The target was the bacterial N-acyltransferase YncA: MAACYRKIAHLCLQNSTGTHRMIDIRAMTAQDWPAVETIYREGIDAGTATFEIATPTWPAFDAAHLPGCRLVILHDGVLQGWAALSPYSARHVYRGVAIVSIYIAAAARGLGLGRKLLDALIVESENAGLWTLQAGIFESNAASLRLHANAGFRIVGVRERLGQLHGRWINVVLLERRSSAI

The starting design was a 67-residue minibinder: GINPDDFTDPDDRYALRRLKDFLERAEAQGFSKEETAFAIRVLIEFFKDVPLIRSVMEQWLRDVLAQ

A model of the two together, with the target as the first chain:
Amino acid sequence: MAACYRKIAHLCLQNSTGTHRMIDIRAMTAQDWPAVETIYREGIDAGTATFEIATPTWPAFDAAHLPGCRLVILHDGVLQGWAALSPYSARHVYRGVAIVSIYIAAAARGLGLGRKLLDALIVESENAGLWTLQAGIFESNAASLRLHANAGFRIVGVRERLGQLHGRWINVVLLERRSSAI
Amino acid sequence: GINPDDFTDPDDRYALRRLKDFLERAEAQGFSKEETAFAIRVLIEFFKDVPLIRSVMEQWLRDVLAQ
């Protein structure tokens, strides 16, 4: 009964809108974690985005990331991406510097969602008083490099053989965006 | 509780503010003792080069686990 109702309701919503173009960006909540974790694990398993080999628990994620500037992007009501900021340094003088994490579900790529999400994160970061965003991107991740460049990040340099993932050395490109507003 | 504003070193205040803000969020979200303790260890690692704050955070961790 419930599954039949949900299927009928889904079909009706598709027909009434005429498109799957509803894009919504909002603050991440703890209740988003199952979907956020699924997308995060997908990125980990792809081996192109992070040195992490496992997703954290939500409390560990909450502790490791700034409490603000946590965003999710929904496409047609389905969470398809997330972004968050981690602090650059334990030093107070660098409190305005943060490191970007941004992930888009593989099935939702090619729809411009990454750019919309990153642009929103930049706005939120400036509203929070953050004057510099940094990203460390695997050199092999051309899509992420292009995404950040198009959002106004500049390449600072390539950190050669910075770490190992599954026994392979990885070059990491350091990118940075300095706010003009702070 | 510890009040970050009682410390003059900016790095100490920054670290203590981060810890205090996390503990408030942990309480509001109903994190278990074990979840909170694990997450405090993440903060301890991040602030490992701020020795006074590491000691404070380690004591806070012990207090959480003793509840």

The site had two parts. One lay around a target helix and included Trp58, Pro59, Asp62 and a small nonpolar surface made by Ala60, Ala63 and Ala64. The other was a target loop running from Pro87 through Ala90, Arg91 and His92 to Arg95. The binder laid its first two helices across both.

All structures and changes in binding described here were computed, and none was checked by experiment. Each mutant was built on the best design so far, called the reference, and compared with it.

The first mutant changed Phe47 to Ile in the binder's second helix, where the ring had rested on target Ala90. Predicted affinity fell sharply, and the starting design remained the reference. Ile still touched Ala90, so the contacts alone did not explain the loss. A broad aromatic face may cover this part of the loop better than a short, branched side chain.

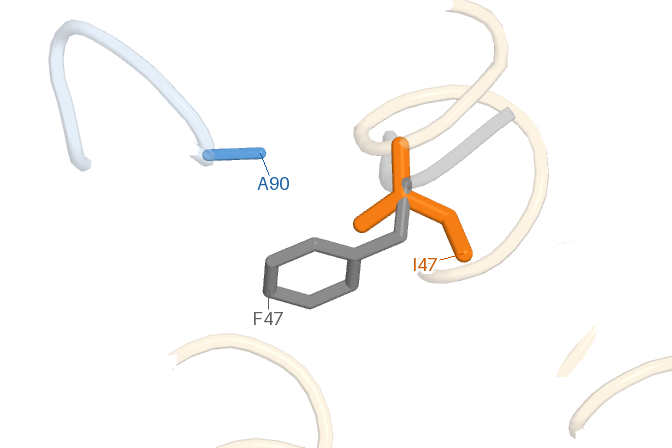
Phe47 to Ile, with the old side chain in gray, the new one in orange and target Ala90 in blue. Each close-up shows one of several predicted models, with close polar atoms joined by dashes; the text counts only contacts that most of the models share.

The next mutant combined Gln29 to Ile in the first helix with Glu35 to Ile and Ala39 to Leu in the second. Gln29 had hydrogen-bonded to target Trp58 and Asp62, while the other two had leaned on target Pro59. The set was predicted to be strongly deleterious and was dropped. No reliable bound arrangement emerged. Ile cannot make Gln's side-chain hydrogen bonds, and Leu may have crowded Pro59, but the effects could not be separated.

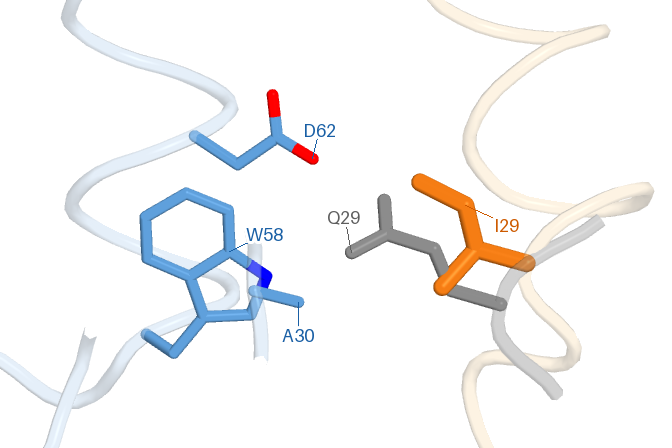
Gln29 to Ile, overlaid on the earlier design's pose, near target Ala30, Trp58 and Asp62.

Phe38 to Gln and Ala39 to Gly altered neighbors in the second helix that had contacted target Ala60 and Pro59, respectively. Predicted affinity rose, and this mutant became the reference. Gln38 lay against target Thr57 and hydrogen-bonded to it. Gly39 only grazed target Pro59 and Ala63, and binder Leu43 eased away from Ala63. A polar partner for Thr57 plausibly outweighed the lost packing, although neither swap was tested alone.

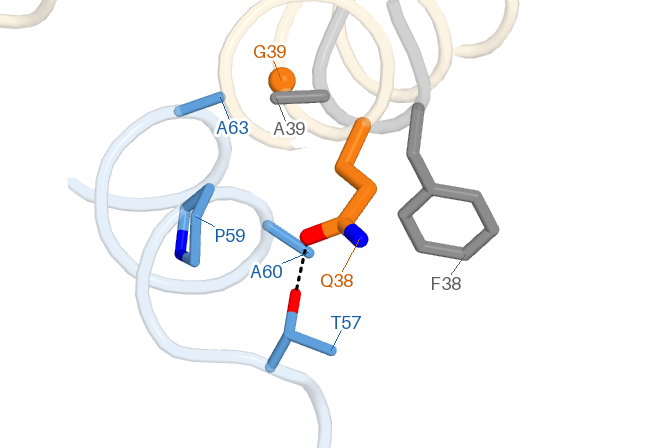
Phe38 to Gln and Ala39 to Gly, with target Thr57, Pro59, Ala60 and Ala63.

Arg25 to Tyr replaced a first-helix residue that had formed a salt bridge with target Asp62 and a hydrogen bond to its backbone. It had also touched target Pro67 and sat near the like charge of target Arg70. The modelled interaction got much weaker, so Arg25 stayed. Tyr rested on Asp62 and hydrogen-bonded to target Trp58, while binder Gln29 lost its bonds to both. The ring probably cost twice, by removing the charge pair and by disturbing a neighbor's hydrogen bonds.

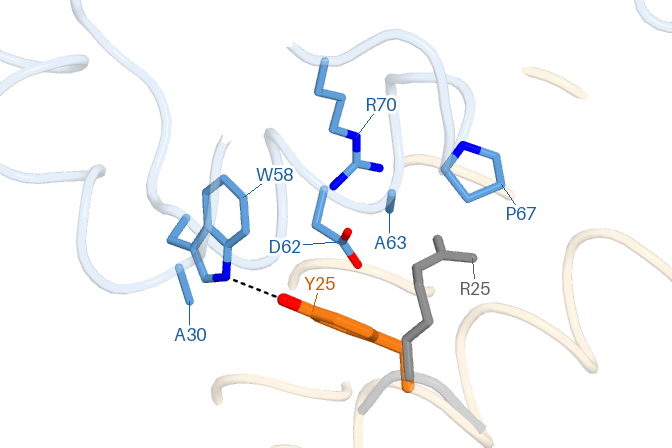
Arg25 to Tyr among target Trp58, Asp62, Pro67 and Arg70.

Phe46 to Val changed a second-helix residue that had spanned target Pro87, Ser89 and Ala90. The swap was predicted to be neutral, and the reference stood. Val kept only a glancing contact with Ala90. The ring's packing therefore seemed to contribute little overall, in contrast to that of the adjacent binder Phe47.

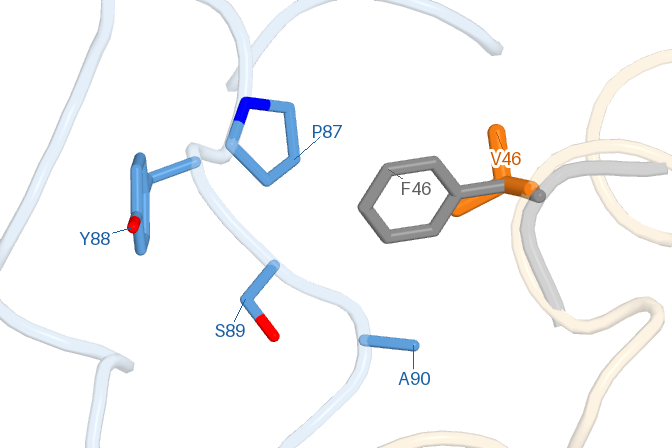
Phe46 to Val beside target Pro87, Tyr88, Ser89 and Ala90.

Asp11 to Ala was paired with Phe31 to Leu. Asp11, in the first helix, had lain against target Arg91 in a salt bridge and hydrogen-bonded to the backbone of target His92. Phe31, in the loop after that helix, had covered target Trp58 and Pro59. Predicted affinity decreased, and neither swap was kept. Ala11 merely brushed His92, Leu31 retained only Pro59, and binder Tyr14 lost its contact with Arg91. Both ends of the interface had given something up, so either swap could have been responsible.

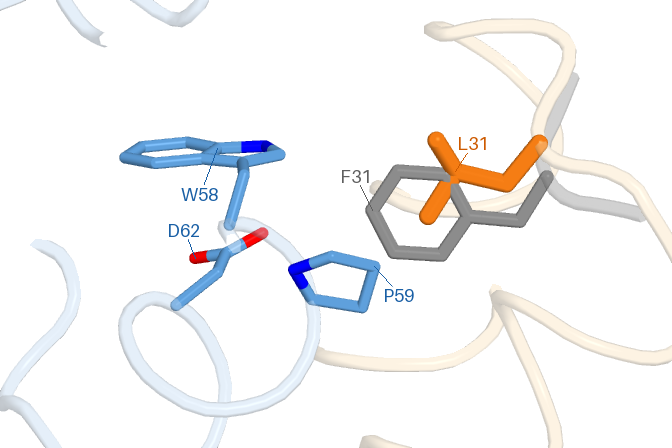
Phe31 to Leu near target Trp58, Pro59 and Asp62.

Another mutant carried Tyr14 to Glu, Gly39 to Phe and Val42 to Leu. From the first helix, Tyr14 had contacted target Ala90, Arg91, His92 and Arg95. From the second, Gly39 had skimmed target Pro59 and Ala63, and Val42 had sat on target Ala60, Ala63 and Ala64. The combination was predicted to be very harmful and was discarded. The binder could no longer be placed on the target with confidence. Losing the ring may have loosened the contact with the loop, or the two larger side chains may have held the helices apart.

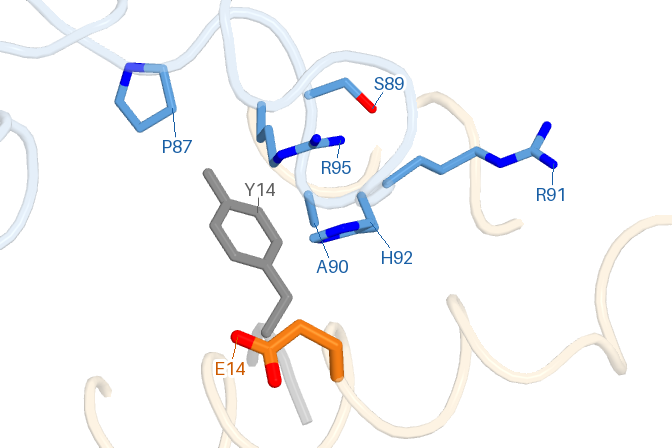
Tyr14 to Glu, with target Ala90, Arg91, His92 and Arg95.

Arg18 to Met, in the first helix, exchanged a side chain that had hydrogen-bonded to the backbone of target Ala63. Predicted affinity was about unchanged, and the reference was retained. Met made just a faint contact with target Pro87. The hydrogen bond was apparently worth little, perhaps because water could satisfy the same groups.

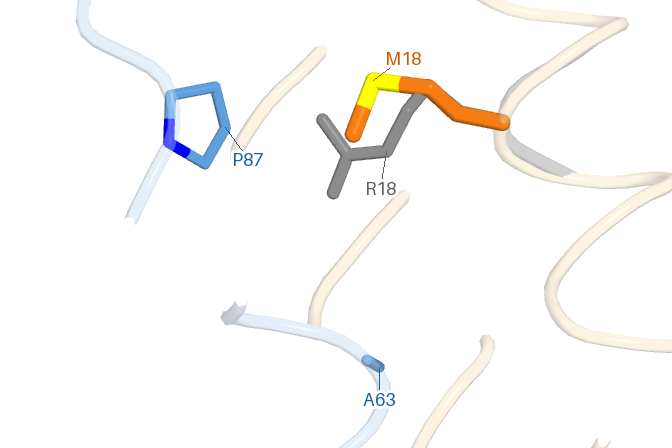
Arg18 to Met, with target Ala63 and Pro87.

Arg18 to Met then appeared alongside Leu16 to Ala in the first helix and Arg54 to Lys in the third. Of the old residues, only Arg18 had made a lasting contact, its bond to target Ala63. The trio was predicted to be beneficial, and all three swaps entered the reference. Met18 again just reached target Pro87, while Ala16 and Lys54 stayed off the interface, leaving the gain unexplained by contacts. Since Met alone had been neutral, the other swaps may have acted through the binder's own fold.

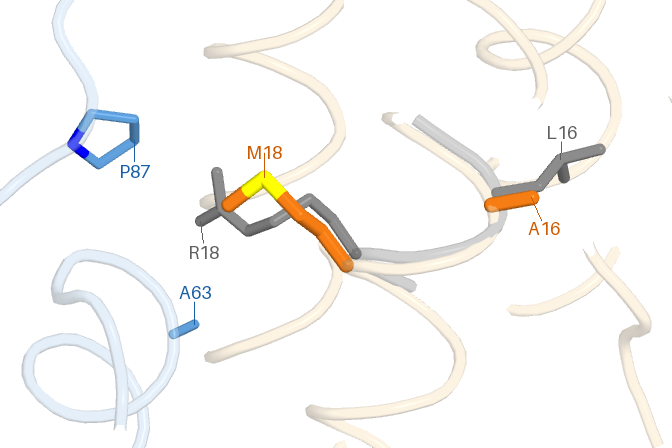
Arg18 to Met and Leu16 to Ala, shown with target Ala63 and Pro87.

Asp11 to Gln, Phe22 to Asp and Arg25 to Tyr all fell along the first helix. Asp11 had engaged target Arg91 and His92, Phe22 had touched target Ala63, and Arg25 had held target Asp62 and Pro67. Predicted affinity fell steeply, and the mutant was set aside. Its bound position was too uncertain to assign contacts. Tyr25 had already been very costly alone and may have sufficed here, though the loss of a second salt bridge and a new acid near Asp62 could have added to the damage.

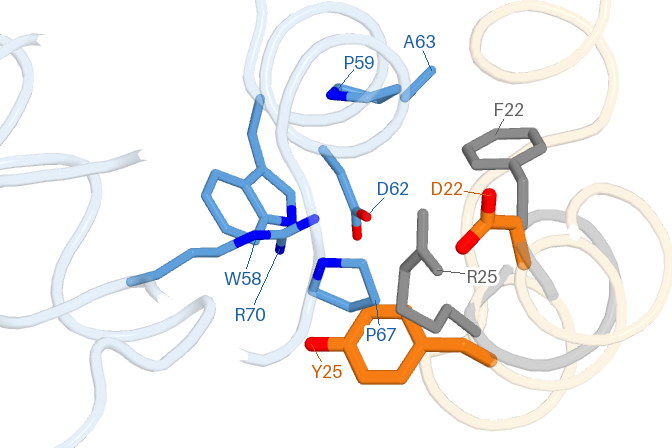
Arg25 to Tyr and Phe22 to Asp, overlaid on the earlier design's pose, near target Trp58, Asp62, Ala63 and Pro67.

Asp11 to Thr came with Leu43 to Val. Asp11 had bonded to target Arg91 and His92, whereas Leu43, in the second helix, had scarcely reached target Ala63. The modelled interaction got weaker, and the reference was unchanged. Thr preserved the hydrogen bond to the His92 backbone but lost the salt bridge and packing with Arg91. Val43 was as marginal as Leu had been, which made the lost Arg91 contact the likelier cause, though it was not isolated.

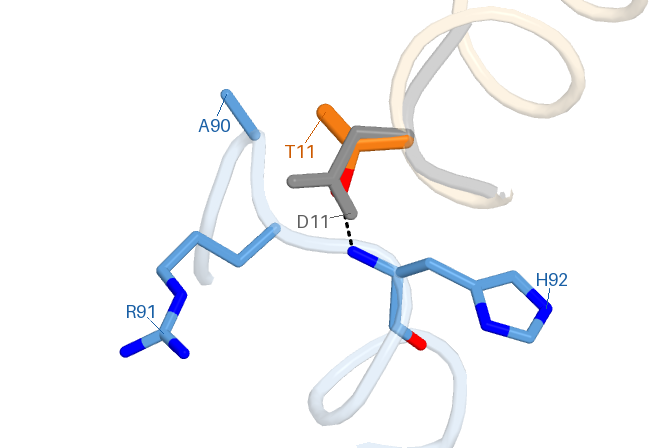
Asp11 to Thr beside target Ala90, Arg91 and His92.

Asp11 to Asn, Phe46 to Met and Phe47 to Ile all faced the target loop. There Asp11 had engaged Arg91 and His92, Phe46 had covered Pro87, Ser89 and Ala90, and Phe47 had met Ala90. The mutant was predicted to be strongly deleterious and was not kept. Asn11 retained only the bond to the His92 backbone, Met46 touched only Pro87, and Ile47 stayed on Ala90. New packing by binder Met18 on target Ala90 and binder Leu43 on target Ala63 did not compensate. Given its effect alone, Ile47 could have explained much of the loss, with the missing salt bridge a possible contributor.

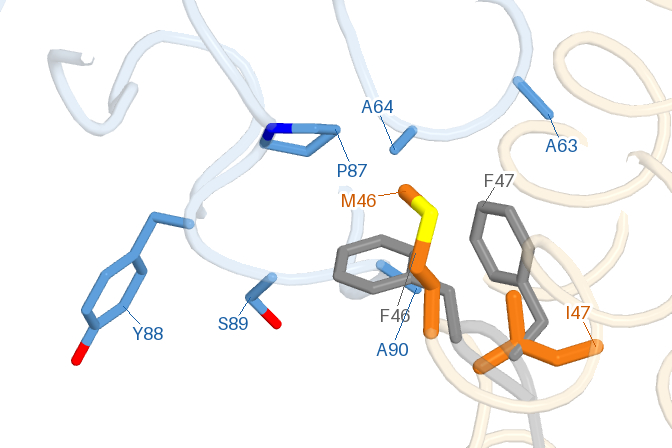
Phe46 to Met and Phe47 to Ile, with target Pro87, Tyr88, Ser89 and Ala90.

Gly1 to Ser was combined with Met18 to Arg. Gly1, at the binder's N-terminus, had made no consistent target contact, and Met18 had lightly touched target Pro87. Predicted affinity held roughly level, so the reference kept Gly and Met. Ser1 remained unengaged, and Arg18 regained its hydrogen bond to the backbone of target Ala63. This again suggested that Arg and Met were nearly interchangeable here.

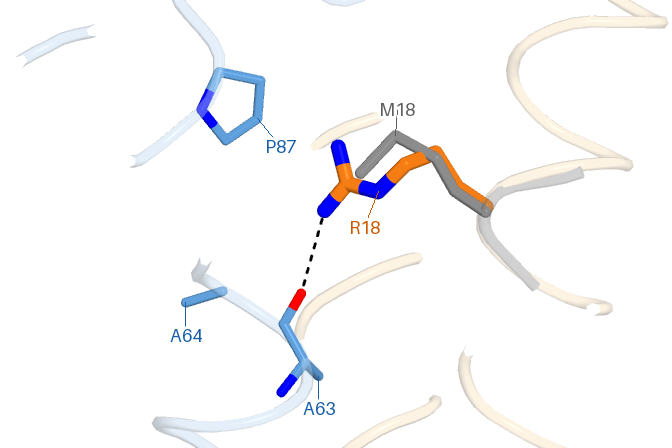
Met18 to Arg near target Ala63, Ala64 and Pro87.

In the second helix, Glu35 to Asp, Gln38 to Glu and Phe47 to Trp changed residues that had contacted target Pro59, Thr57 and Ala90, respectively. Together they were predicted to be neutral and were not carried forward. Asp35 still met Pro59, and Glu38 kept the Thr57 hydrogen bond while also reaching target Ala60. Trp47 lay on Ala90 and bonded to its backbone, and binder Leu43 settled onto target Ala63. Each swap preserved the old residue's main interaction, which probably explained the tolerance, although opposing effects could have cancelled.

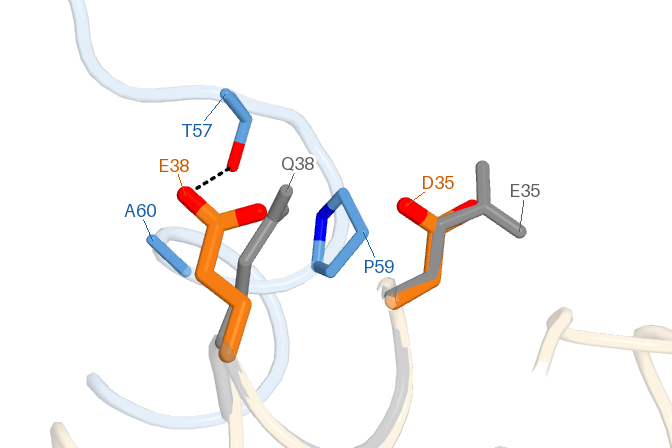
Gln38 to Glu and Glu35 to Asp, with target Thr57, Pro59 and Ala60.

Ala15 to Gly altered a first-helix position that had no regular contact with the target. Predicted affinity increased, and this mutant became the reference. Gly15 also stayed clear of the target, but binder Met18 now rested properly on target Pro87, and binder Phe46 added a contact with target Tyr88. Gly usually destabilizes a helix, so the benefit was probably indirect, with the missing methyl group letting the binder settle closer to the target loop.

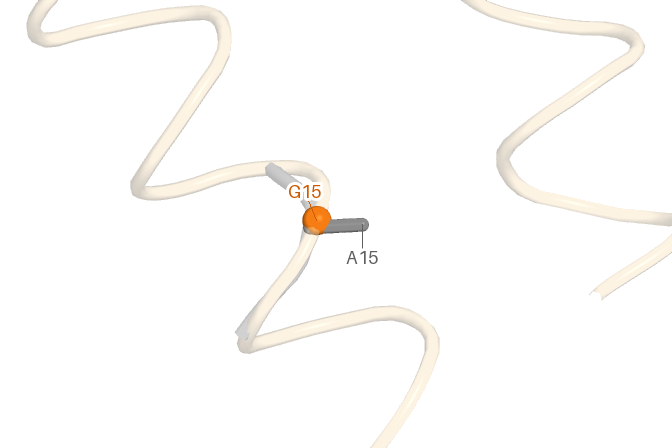
Ala15 to Gly, with no target residue near enough to be drawn.

Phe46 to His replaced the ring that by then lay across target Pro87, Tyr88, Ser89 and Ala90. The swap was predicted to be harmless but offered no advantage, so Phe stayed. His lost Tyr88, kept the other three contacts and hydrogen-bonded to the backbone of Ser89 and Ala90. Those bonds may only have repaid the cost of taking a polar ring out of water. As with Val, the position appeared permissive.

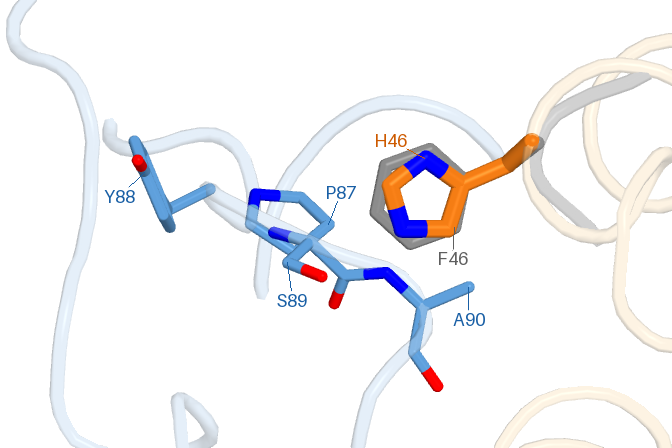
Phe46 to His beside target Pro87, Tyr88, Ser89 and Ala90.

Phe22 to Gly changed a first-helix residue that had rested on target Ala63. The modelled interaction stayed about as strong, and the reference stood. Gly22 made no lasting target contact, while binder Gln38 gained one with target Pro59. Either the ring had contributed little or a small adjustment elsewhere made up for it.

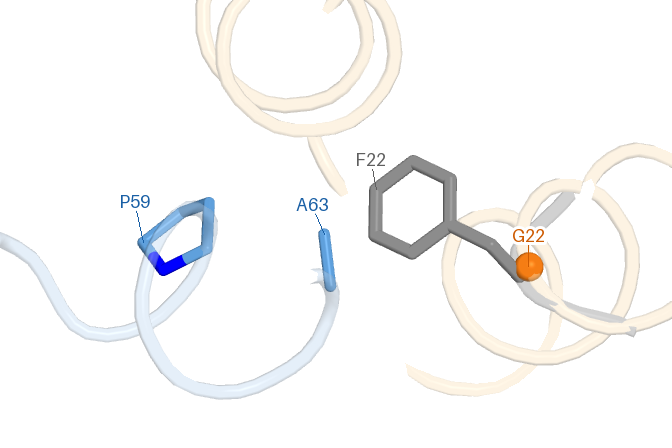
Phe22 to Gly near target Pro59 and Ala63.

The best design overall carried Ala15 to Gly, Leu16 to Ala, Arg18 to Met, Phe38 to Gln, Ala39 to Gly and Arg54 to Lys. It was predicted to be far better than the start, and its interface was modelled with confidence.

Its sequence was: GINPDDFTDPDDRYGARMLKDFLERAEAQGFSKEETAQGIRVLIEFFKDVPLIKSVMEQWLRDVLAQ

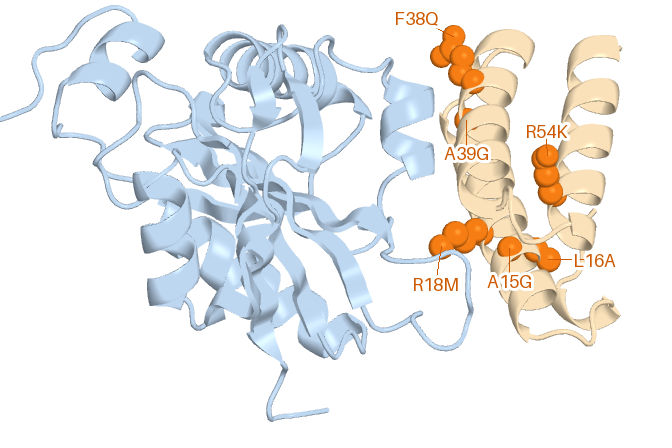
The whole final complex, with the target in pale blue, the binder in pale orange and the side chains that differ from the start as orange spheres.

The predictions favored a binder that held both parts of the site. At the target helix, they favored Arg25 paired with target Asp62, accompanied by Gln29 bonding to target Trp58 and Asp62 and by Phe31 covering target Trp58 and Pro59. Of those three binder residues, only Arg25 was tested alone. A hydrogen-bonding Gln or Glu at binder position 38 suited target Thr57. Compact residues at binder positions 39 and 42 looked safest, since larger ones appeared only in combinations that fared very poorly.

At the target loop, the predictions favored an aromatic residue at binder position 47 against target Ala90. They also favored Asp11 opposite target Arg91 and Tyr14 lying across the loop, although that evidence came from combined swaps. Binder positions 18, 22 and 46 tolerated substantial single changes, while Gly15 helped without touching the target. The clearest things to avoid were Tyr at position 25 and Ile at position 47, followed by loss of the negative charge at position 11 and added bulk against the target's alanine-rich helix.